# Designing a minibinder for a YbjN domain-containing protein

The target is a YbjN domain-containing protein from Henriciella mobilis.

Target sequence: MEARPMKSLLIAAGLLALSLSAHAQETIVEYLSDDVVQTAFTENGSSDAQKLSSDGDEPIWAGTIDGYTIYLSGVACDEMNQQCQGLRLISIQNYPSNVTDKAAFLASTNEMFAAVKTASFDDESWMINYYVILNGGVTQQNINELTGIYVDLVETMFDRLSGDAEASE

Starting binder: PRPKFEPGSPEDIEYLNKDGGPFRPYALARDILAALEKADAEGRLTPPMLARKALLERIVAGE

In silico complex, binder last:
Amino acid sequence: MEARPMKSLLIAAGLLALSLSAHAQETIVEYLSDDVVQTAFTENGSSDAQKLSSDGDEPIWAGTIDGYTIYLSGVACDEMNQQCQGLRLISIQNYPSNVTDKAAFLASTNEMFAAVKTASFDDESWMINYYVILNGGVTQQNINELTGIYVDLVETMFDRLSGDAEASE
Amino acid sequence: PRPKFEPGSPEDIEYLNKDGGPFRPYALARDILAALEKADAEGRLTPPMLARKALLERIVAGE
């Protein structure tokens, strides 16, 4: 049996998948949802994205992208936490070992990058926070792109500016 | 339509922070840890998430 019908089906399935993916990326998003978040993480290479929070609680997802654990939380949510008109991207890491002046380091991140807010917890750890509104509607592709840019910023701040690999455990 | 509050009152400030919220990193860390604890109890955490849970436990304990 020749695979001619199988080749045609593979090409057609591939074209359909590309078309559906492009159409889904143009979908206008006004409220956060599991599908929106799963798509953003998967499109950026996560294979482990999951909603951590229970139904009824403020929604929080987590996933691993490029070796970083990234949290995504809903903000501007209704009373039932079913419709959130914003999202927050969050990463938490130890300071790289070569950072001795934490206040100066945090100030430099503000000077270099407009999109994120950083905070210190203690002498050992800090967070990068990025808040995004969905009011007025944005495309799914916009959310995928901002997630990727956020992870690139995280990599830059944790690994490239400090000269360290991911902080030791 | 926006509610009418006395400018600069506690109610006004809280409303203006509503959509973005105040930046409260320890409260955020506590919320993430609570969500991780629930997921851990259900056996859903991956090894990277478990490592981050340990970090968050230290952050919250040192608050």
């Amino acid at each position: 049996m020749e695979a001619r019908p199988m080749k045609s089906l593979l090409i057609a399935a591939g074209l359909l998948a590309l078309s559906l993916s492009a159409h889904a990326q143009e979908t206008i998003v006004e409220y956060l949802s599991d599908d929106v978040v799963q798509t953003a993480f998967t499109e950026n290479g996560s294979s482990d994205a999951q909603k951590l929070s229970s139904d009824g609680d403020e929604p929080i997802w987590a996933g691993t992208i490029d070796g970083y654990t990234i949290y995504l939380s809903g903000v501007a949510c209704d009373e039932m936490n079913q419709q959130c008109q914003g999202l927050r991207l969050i990463s938490i890491q130890n300071y790289p070992s070569n950072v001795t002046d934490k206040a100066a380091f945090l100030a430099s991140t503000n000077e270099m990058f407009a999109a994120v807010k950083t905070a210190s917890f203690d002498d050992e750890s800090w967070m990068i926070n990025y808040y995004v509104i969905l009011n007025g509607g944005v495309t799914q592709q916009n959310i995928n792109e901002l997630t990727g840019i956020y992870v690139d910023l995280v990599e830059t701040m944790f690994d490239r500016l400090s000269g360290d690999a991911e902080a030791s455990e | 339509p926006r509610p009418k509050f006395e400018p600069g009152s506690p109610e006004d400030i809280e409303y203006l922070n509503k959509d973005g919220g105040p930046f409260r990193p320890y409260a955020l860390a506590r919320d993430i840890l609570a969500a991780l604890e629930k997921a851990d109890a259900e056996g859903r955490l991956t090894p990277p998430m478990l490592a981050r849970k340990a970090l968050l436990e230290r952050i919250v304990a040192g608050e």

Every structure and outcome here comes from computation, and none reflects a measured affinity.

## The binder's loops and helix 2

Trial 1. The reference, the best design so far, is initially the starting binder. What do A29→T and R44→Y do to it?

Result: Predicted affinity falls sharply, and the variant cannot be placed reliably. In the reference, A29 in helix 2 rests against target F121, while loop residue R44 hydrogen-bonds to target Q50 and the backbone of K51 and L52. Tyrosine probably cannot reproduce that network, though the larger threonine may also fit poorly.

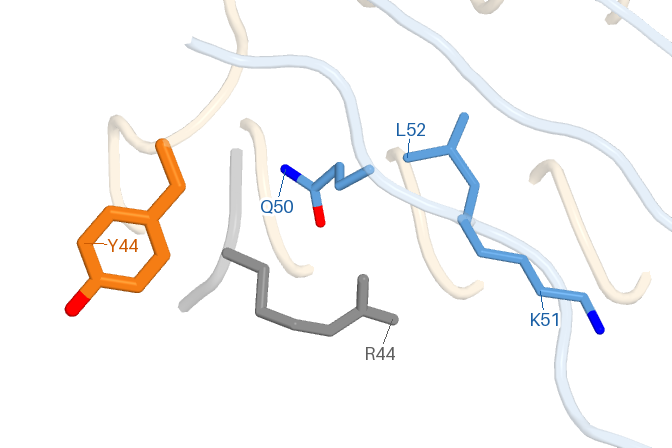
R44→Y, overlaid on the earlier design's pose near target Q50, K51 and L52, with the old side chain gray, the new orange and target residues blue. Dashes in these pictures mark polar contacts in a single prediction; a bond that most other predictions lack is treated as absent in the text.

Trial 2. How do the loop edits G20→W, F23→W and L45→Y fare?

Result: This is expected to be a much weaker binder, with no dependable model of the complex. Originally, G20's backbone hydrogen-bonds to target R88, F23 lies against target K117, A119, M127 and N129, and L45 only grazes the target. The added bulk may crowd the loops.

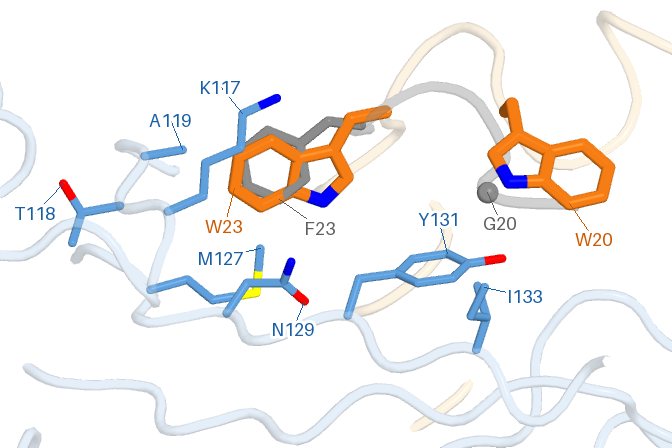
F23→W and G20→W beside target K117, A119, M127, Y131 and I133.

Trial 3. What follows from R44→H, M49→R and L56→H?

Result: The set is predicted to be very harmful, leaving the binder's placement uncertain. Histidine lacks the reach of R44. In helix 3, M49 meets target D48, Q50 and A62, and L56 meets target I92, so polar replacements plausibly spoil nonpolar packing too.

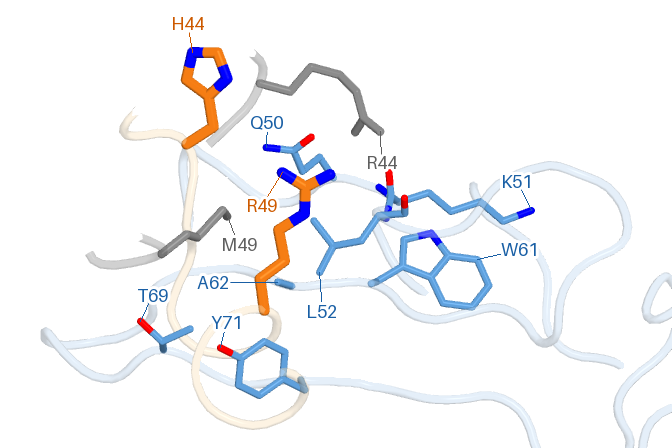
M49→R and R44→H, overlaid on the earlier pose near target Q50, L52, A62 and Y71.

Trial 4. What happens with I32→W and L36→M in helix 2?

Result: Predicted affinity drops steeply, and no trustworthy pose emerges. The reference sets I32 against target Y71 and I90, and L36 against target L52 and Y71. Both replacements are hydrophobic, which suggests that shape matters here too. The starting binder remains the reference.

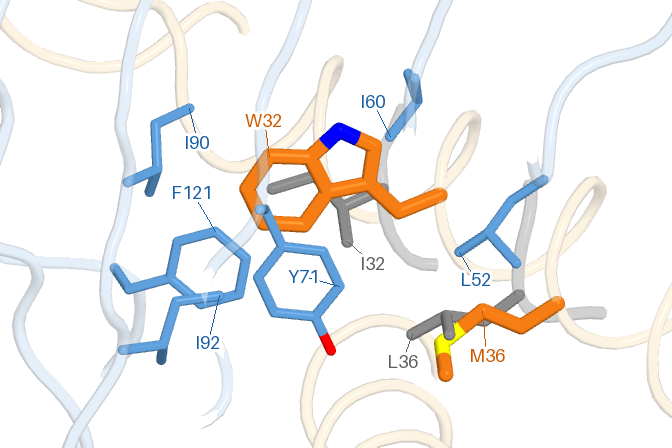
I32→W and L36→M among target L52, I60, Y71 and I90.

## Contacts around target I90, Y71 and Y131

Trial 5. How does the binder respond to G21→P, L28→I and G62→N?

Result: It is expected to be a stronger binder, and becomes the reference. Loop position 21, previously without a lasting contact, now rests on target Y131, and proline may also stiffen the loop. I28 in helix 2 keeps leucine's contacts with target I90 and M127 and adds R88, while N62 in helix 3 just brushes target D122. These changes appear to outweigh lost packing of M49 with target D48 and I59 with target S125.

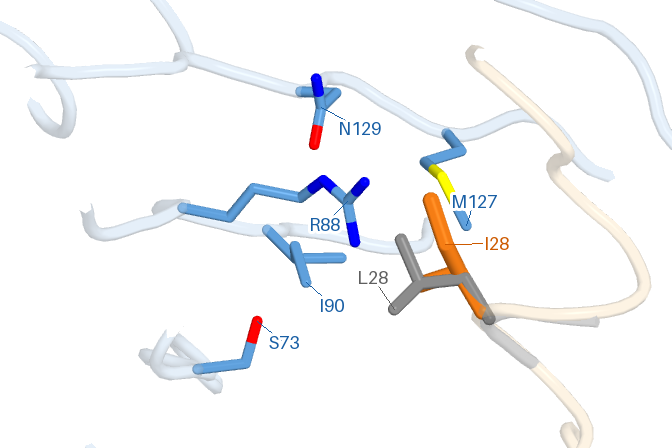
L28→I beside target R88, I90 and M127.

Trial 6. What is the effect of D12→M, K18→R and R52→Q?

Result: Predicted affinity rises, and all three edits are carried forward. Positions 12 and 18 in helix 1 do not engage the target steadily, before or after. In helix 3, Q52 retains arginine's contact with target T69 and hydrogen bond to the backbone of target I92, while adding packing and a hydrogen bond with target Y71. The shorter amide is a plausible contributor, though it is not tested alone. Elsewhere, the backbones of D19 and G20 bond to target Y131 as P21 loses touch with it.

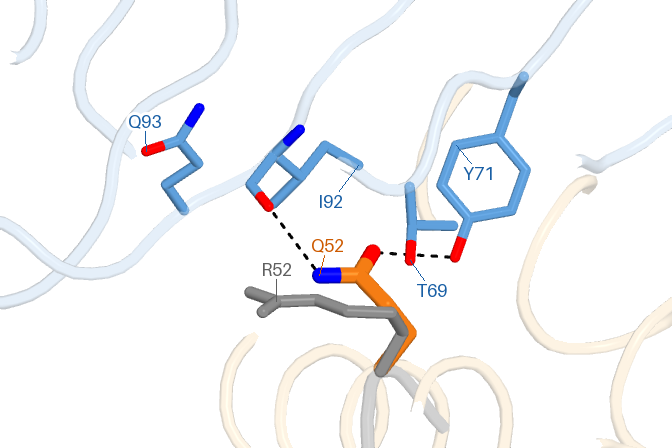
R52→Q near target T69, Y71 and I92.

Trial 7. Where do P25→M, I32→E and L56→E lead?

Result: A large fall in predicted affinity follows, without a credible bound structure, so the reference stands. Its P25, in helix 2, nestles against target A119, F121 and M127, and methionine would give up that compact ring. The glutamates bring charge to positions facing target I90 and I92, where shedding water is likely costly.

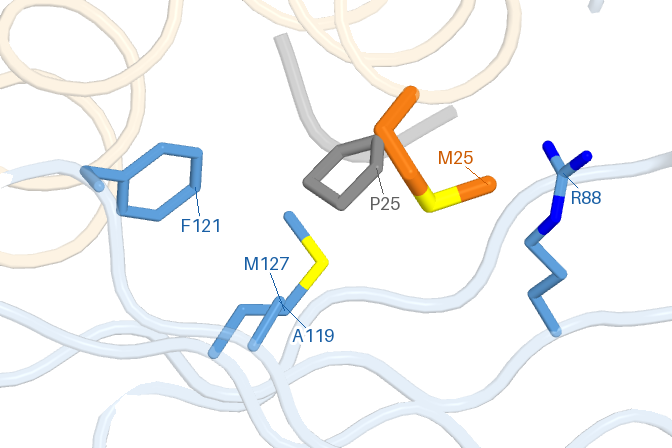
P25→M, overlaid on the earlier pose near target A119, F121 and M127.

Trial 8. What comes of D19→Y and G20→L, where helix 1 meets the loop?

Result: The pair is predicted to be helpful and enters the reference. Y19 preserves the backbone hydrogen bond to target Y131, adds one to target Q85, and lies against target A76, Q85 and N135. L20 trades glycine's backbone bond for packing with target Y131 and I133, and P21 regains Y131. Covering more of this partly nonpolar surface probably explains the gain.

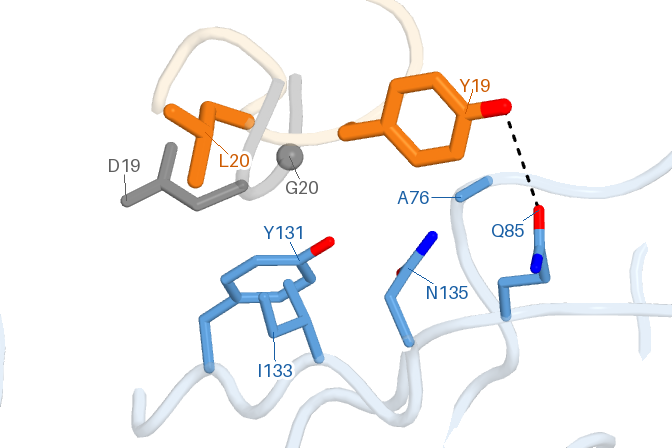
D19→Y and G20→L beside target A76, Q85, Y131, I133 and N135.

## Target A119, M127 and the interface margins

Trial 9. How do P25→I, L45→F and P48→D compare with the reference?

Result: They give what is expected to be a weaker binder and are dropped. I25 keeps proline's partners, while F45 loses leucine's faint contact with target L52. The binder's new D48, in helix 3, hydrogen-bonds to target T64 but sits near the target's own D48. Repulsion may contribute, as may lost packing of I28, M49 and L56 with target I90, A62 and I92, respectively.

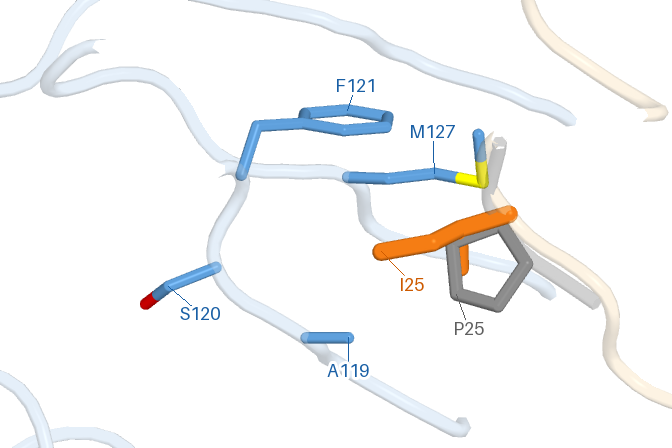
P25→I near target A119, F121 and M127.

Trial 10. What do F23→W, A35→V and N62→H change?

Result: Predicted affinity is about the same, so the reference is kept. W23 covers the same target residues as phenylalanine, V35 in helix 2 adds target S53 to L52 and I60, and H62 settles against target D122. Losing the salt bridge from K38 to target D57 may offset these gains. Since W23 is tolerated here, G20→W or L45→Y looks the likelier problem in trial 2, although the background differs.

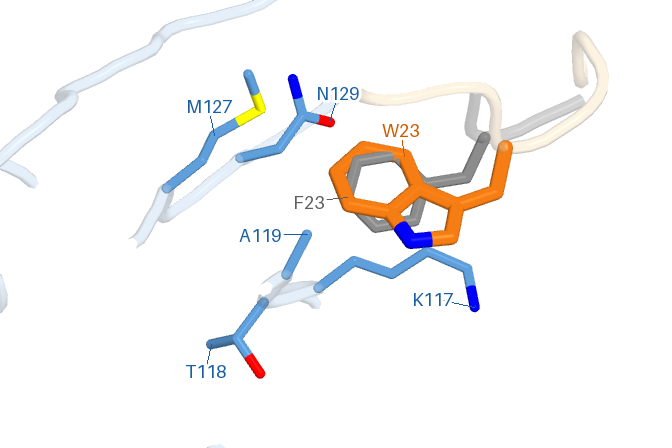
F23→W against target K117, T118, A119, M127 and N129.

Trial 11. What about E14→Y in helix 1 and E37→I in helix 2?

Result: The pair is predicted to be harmless but brings no benefit, and is not retained. Neither position holds a persistent contact with the target, before or after. Hydrophobic surface added away from the interface presumably has little to offer.

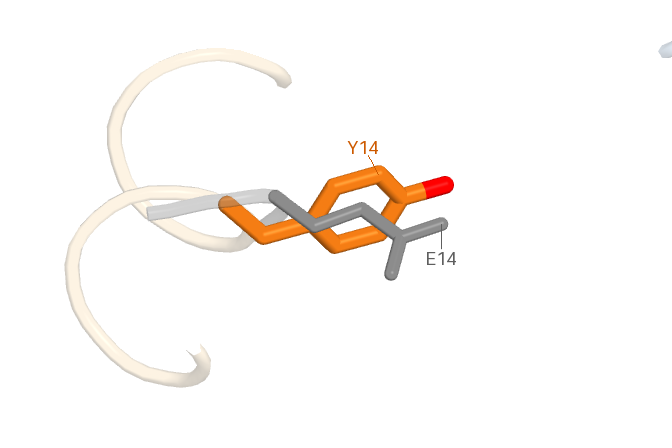
E14→Y, with no target residue near enough to draw.

Trial 12. How does the design fare with P21→W, F23→I and A29→E?

Result: Predicted affinity falls, and the edits are discarded. Position 21 loses target V75 and Y131, position 23 loses its whole patch, and neighboring P25 comes away from target A119, F121 and M127. E29 still touches target F121, now placing a charge by the ring. With phenylalanine and tryptophan both able to hold the patch, position 23 seems to need a broad aromatic side chain.

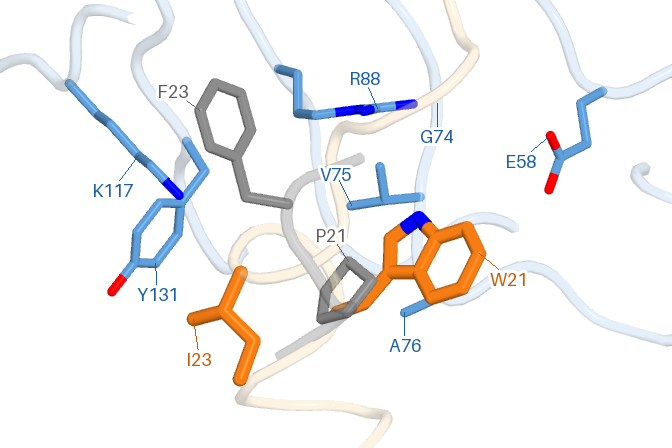
F23→I and P21→W with target V75, R88, K117 and Y131.

## Helix 3 and the surface around target L52

Trial 13. What results from P21→G, K38→R and I59→E?

Result: The combination is predicted to be harmful and is set aside. G21 gives up proline's contacts, while R38 maintains the salt bridge to target D57. E59 in helix 3 still meets target F121 and gains hydrogen bonds to target S125, but approaches the negative charge of target D122. Repulsion and a looser loop may outweigh the new bonds.

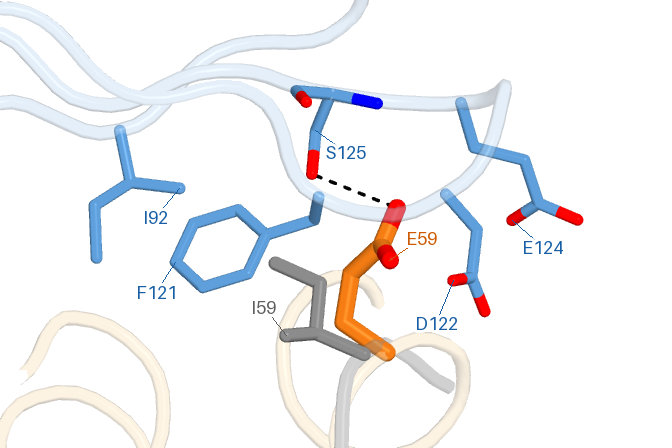
I59→E near target F121, D122, E124 and S125.

Trial 14. What happens when L45→F is paired with N62→Y?

Result: The variant is expected to be a weaker binder, leaving the reference unchanged. Y62 makes fuller contact with target D122, which also gains a salt bridge from the binder's R58. F45 again loses touch with target L52, and M49 shifts from target A62 to L52. The contacts do not clearly explain the decline, though every variant with an aromatic residue at 45 fares worse.

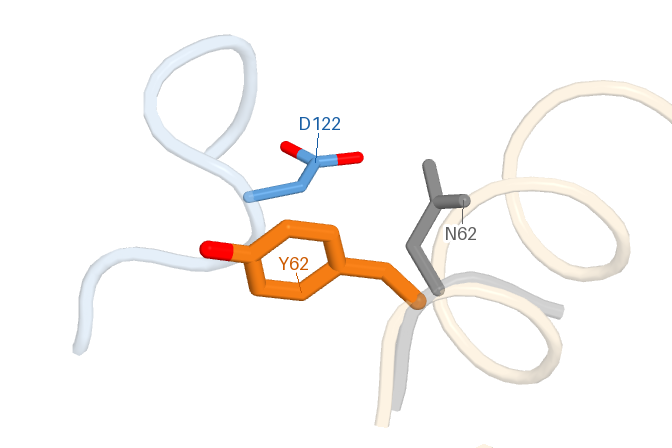
N62→Y beside target D122.

Trial 15. How do P21→W, A35→F and M49→S turn out?

Result: Predicted affinity falls a long way, and none is kept. W21 retains target V75 and Y131 and adds R88, while F35 extends beyond target L52 and I60 to S53 and D57. However, S49 scarcely reaches methionine's partners, target Q50 and A62, and R44 loses a hydrogen bond to Q50. The larger rings may displace the binder, or serine may leave a gap.

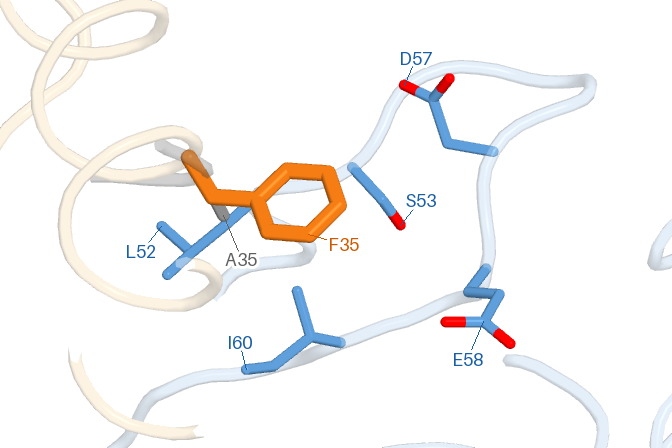
A35→F among target L52, S53, D57 and I60.

Trial 16. What is the effect of M49→L and Q52→H in helix 3?

Result: Predicted affinity holds roughly level, and the reference stays. L49 keeps target A62 and exchanges target Q50 for Y71. H52 preserves the contacts with target T69 and Y71, including the hydrogen bond to Y71, but loses the bond to target I92's backbone. Similar chemistry at both positions may explain the tolerance.

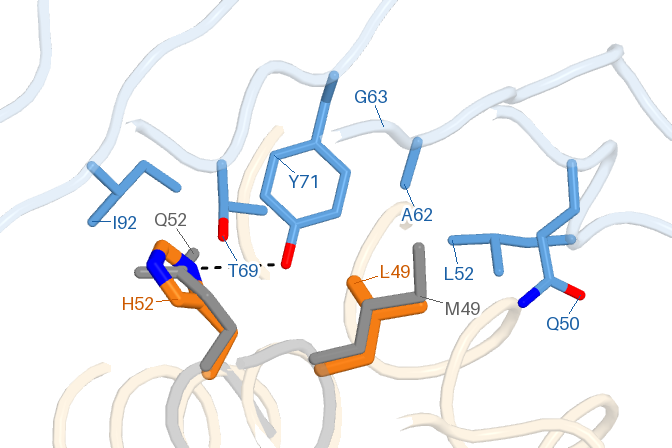
M49→L and Q52→H near target A62, T69, Y71 and I92.

## What this target wants from a binder

The best design is the one from trial 8, carrying D12→M, K18→R, D19→Y, G20→L, G21→P, L28→I, R52→Q and G62→N. It is expected to be a much stronger binder than the start, and its interface is modelled with confidence.

Final binder: PRPKFEPGSPEMIEYLNRYLPPFRPYAIARDILAALEKADAEGRLTPPMLAQKALLERIVANE

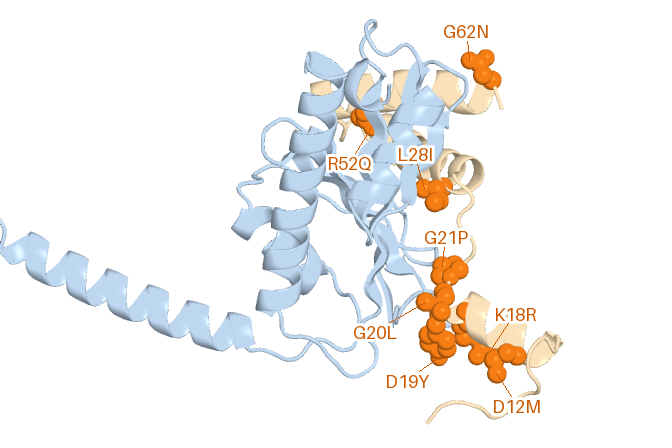
The final complex, with the target pale blue, the binder pale orange and side chains that differ from the start as orange spheres.

Because edits come in groups, the preferences at single positions are inferences. The predictions favor well-fitted hydrophobic coverage of the target's strands. Around target Y131, that means tyrosine at binder position 19, leucine at 20 and proline at 21. Near target A119, M127 and F121, it means an aromatic residue at 23 and compact side chains at 25 and 29. The binder's aliphatic I28, I32, L36, L56 and I59 cover target I90, Y71, L52, I92 and F121, with methionine or leucine at 49 against target A62.

Among polar contacts, the predictions favor keeping arginine at 44 for target Q50 and the adjoining backbone, and a hydrogen-bonding glutamine or histidine at 52 for target Y71.

They disfavor charge at the hydrophobic positions, acids near target D48 or D122, large rings at 21, 32 or 45, and a short polar residue at 49. Extra contacts appear to help only when the existing fit is preserved.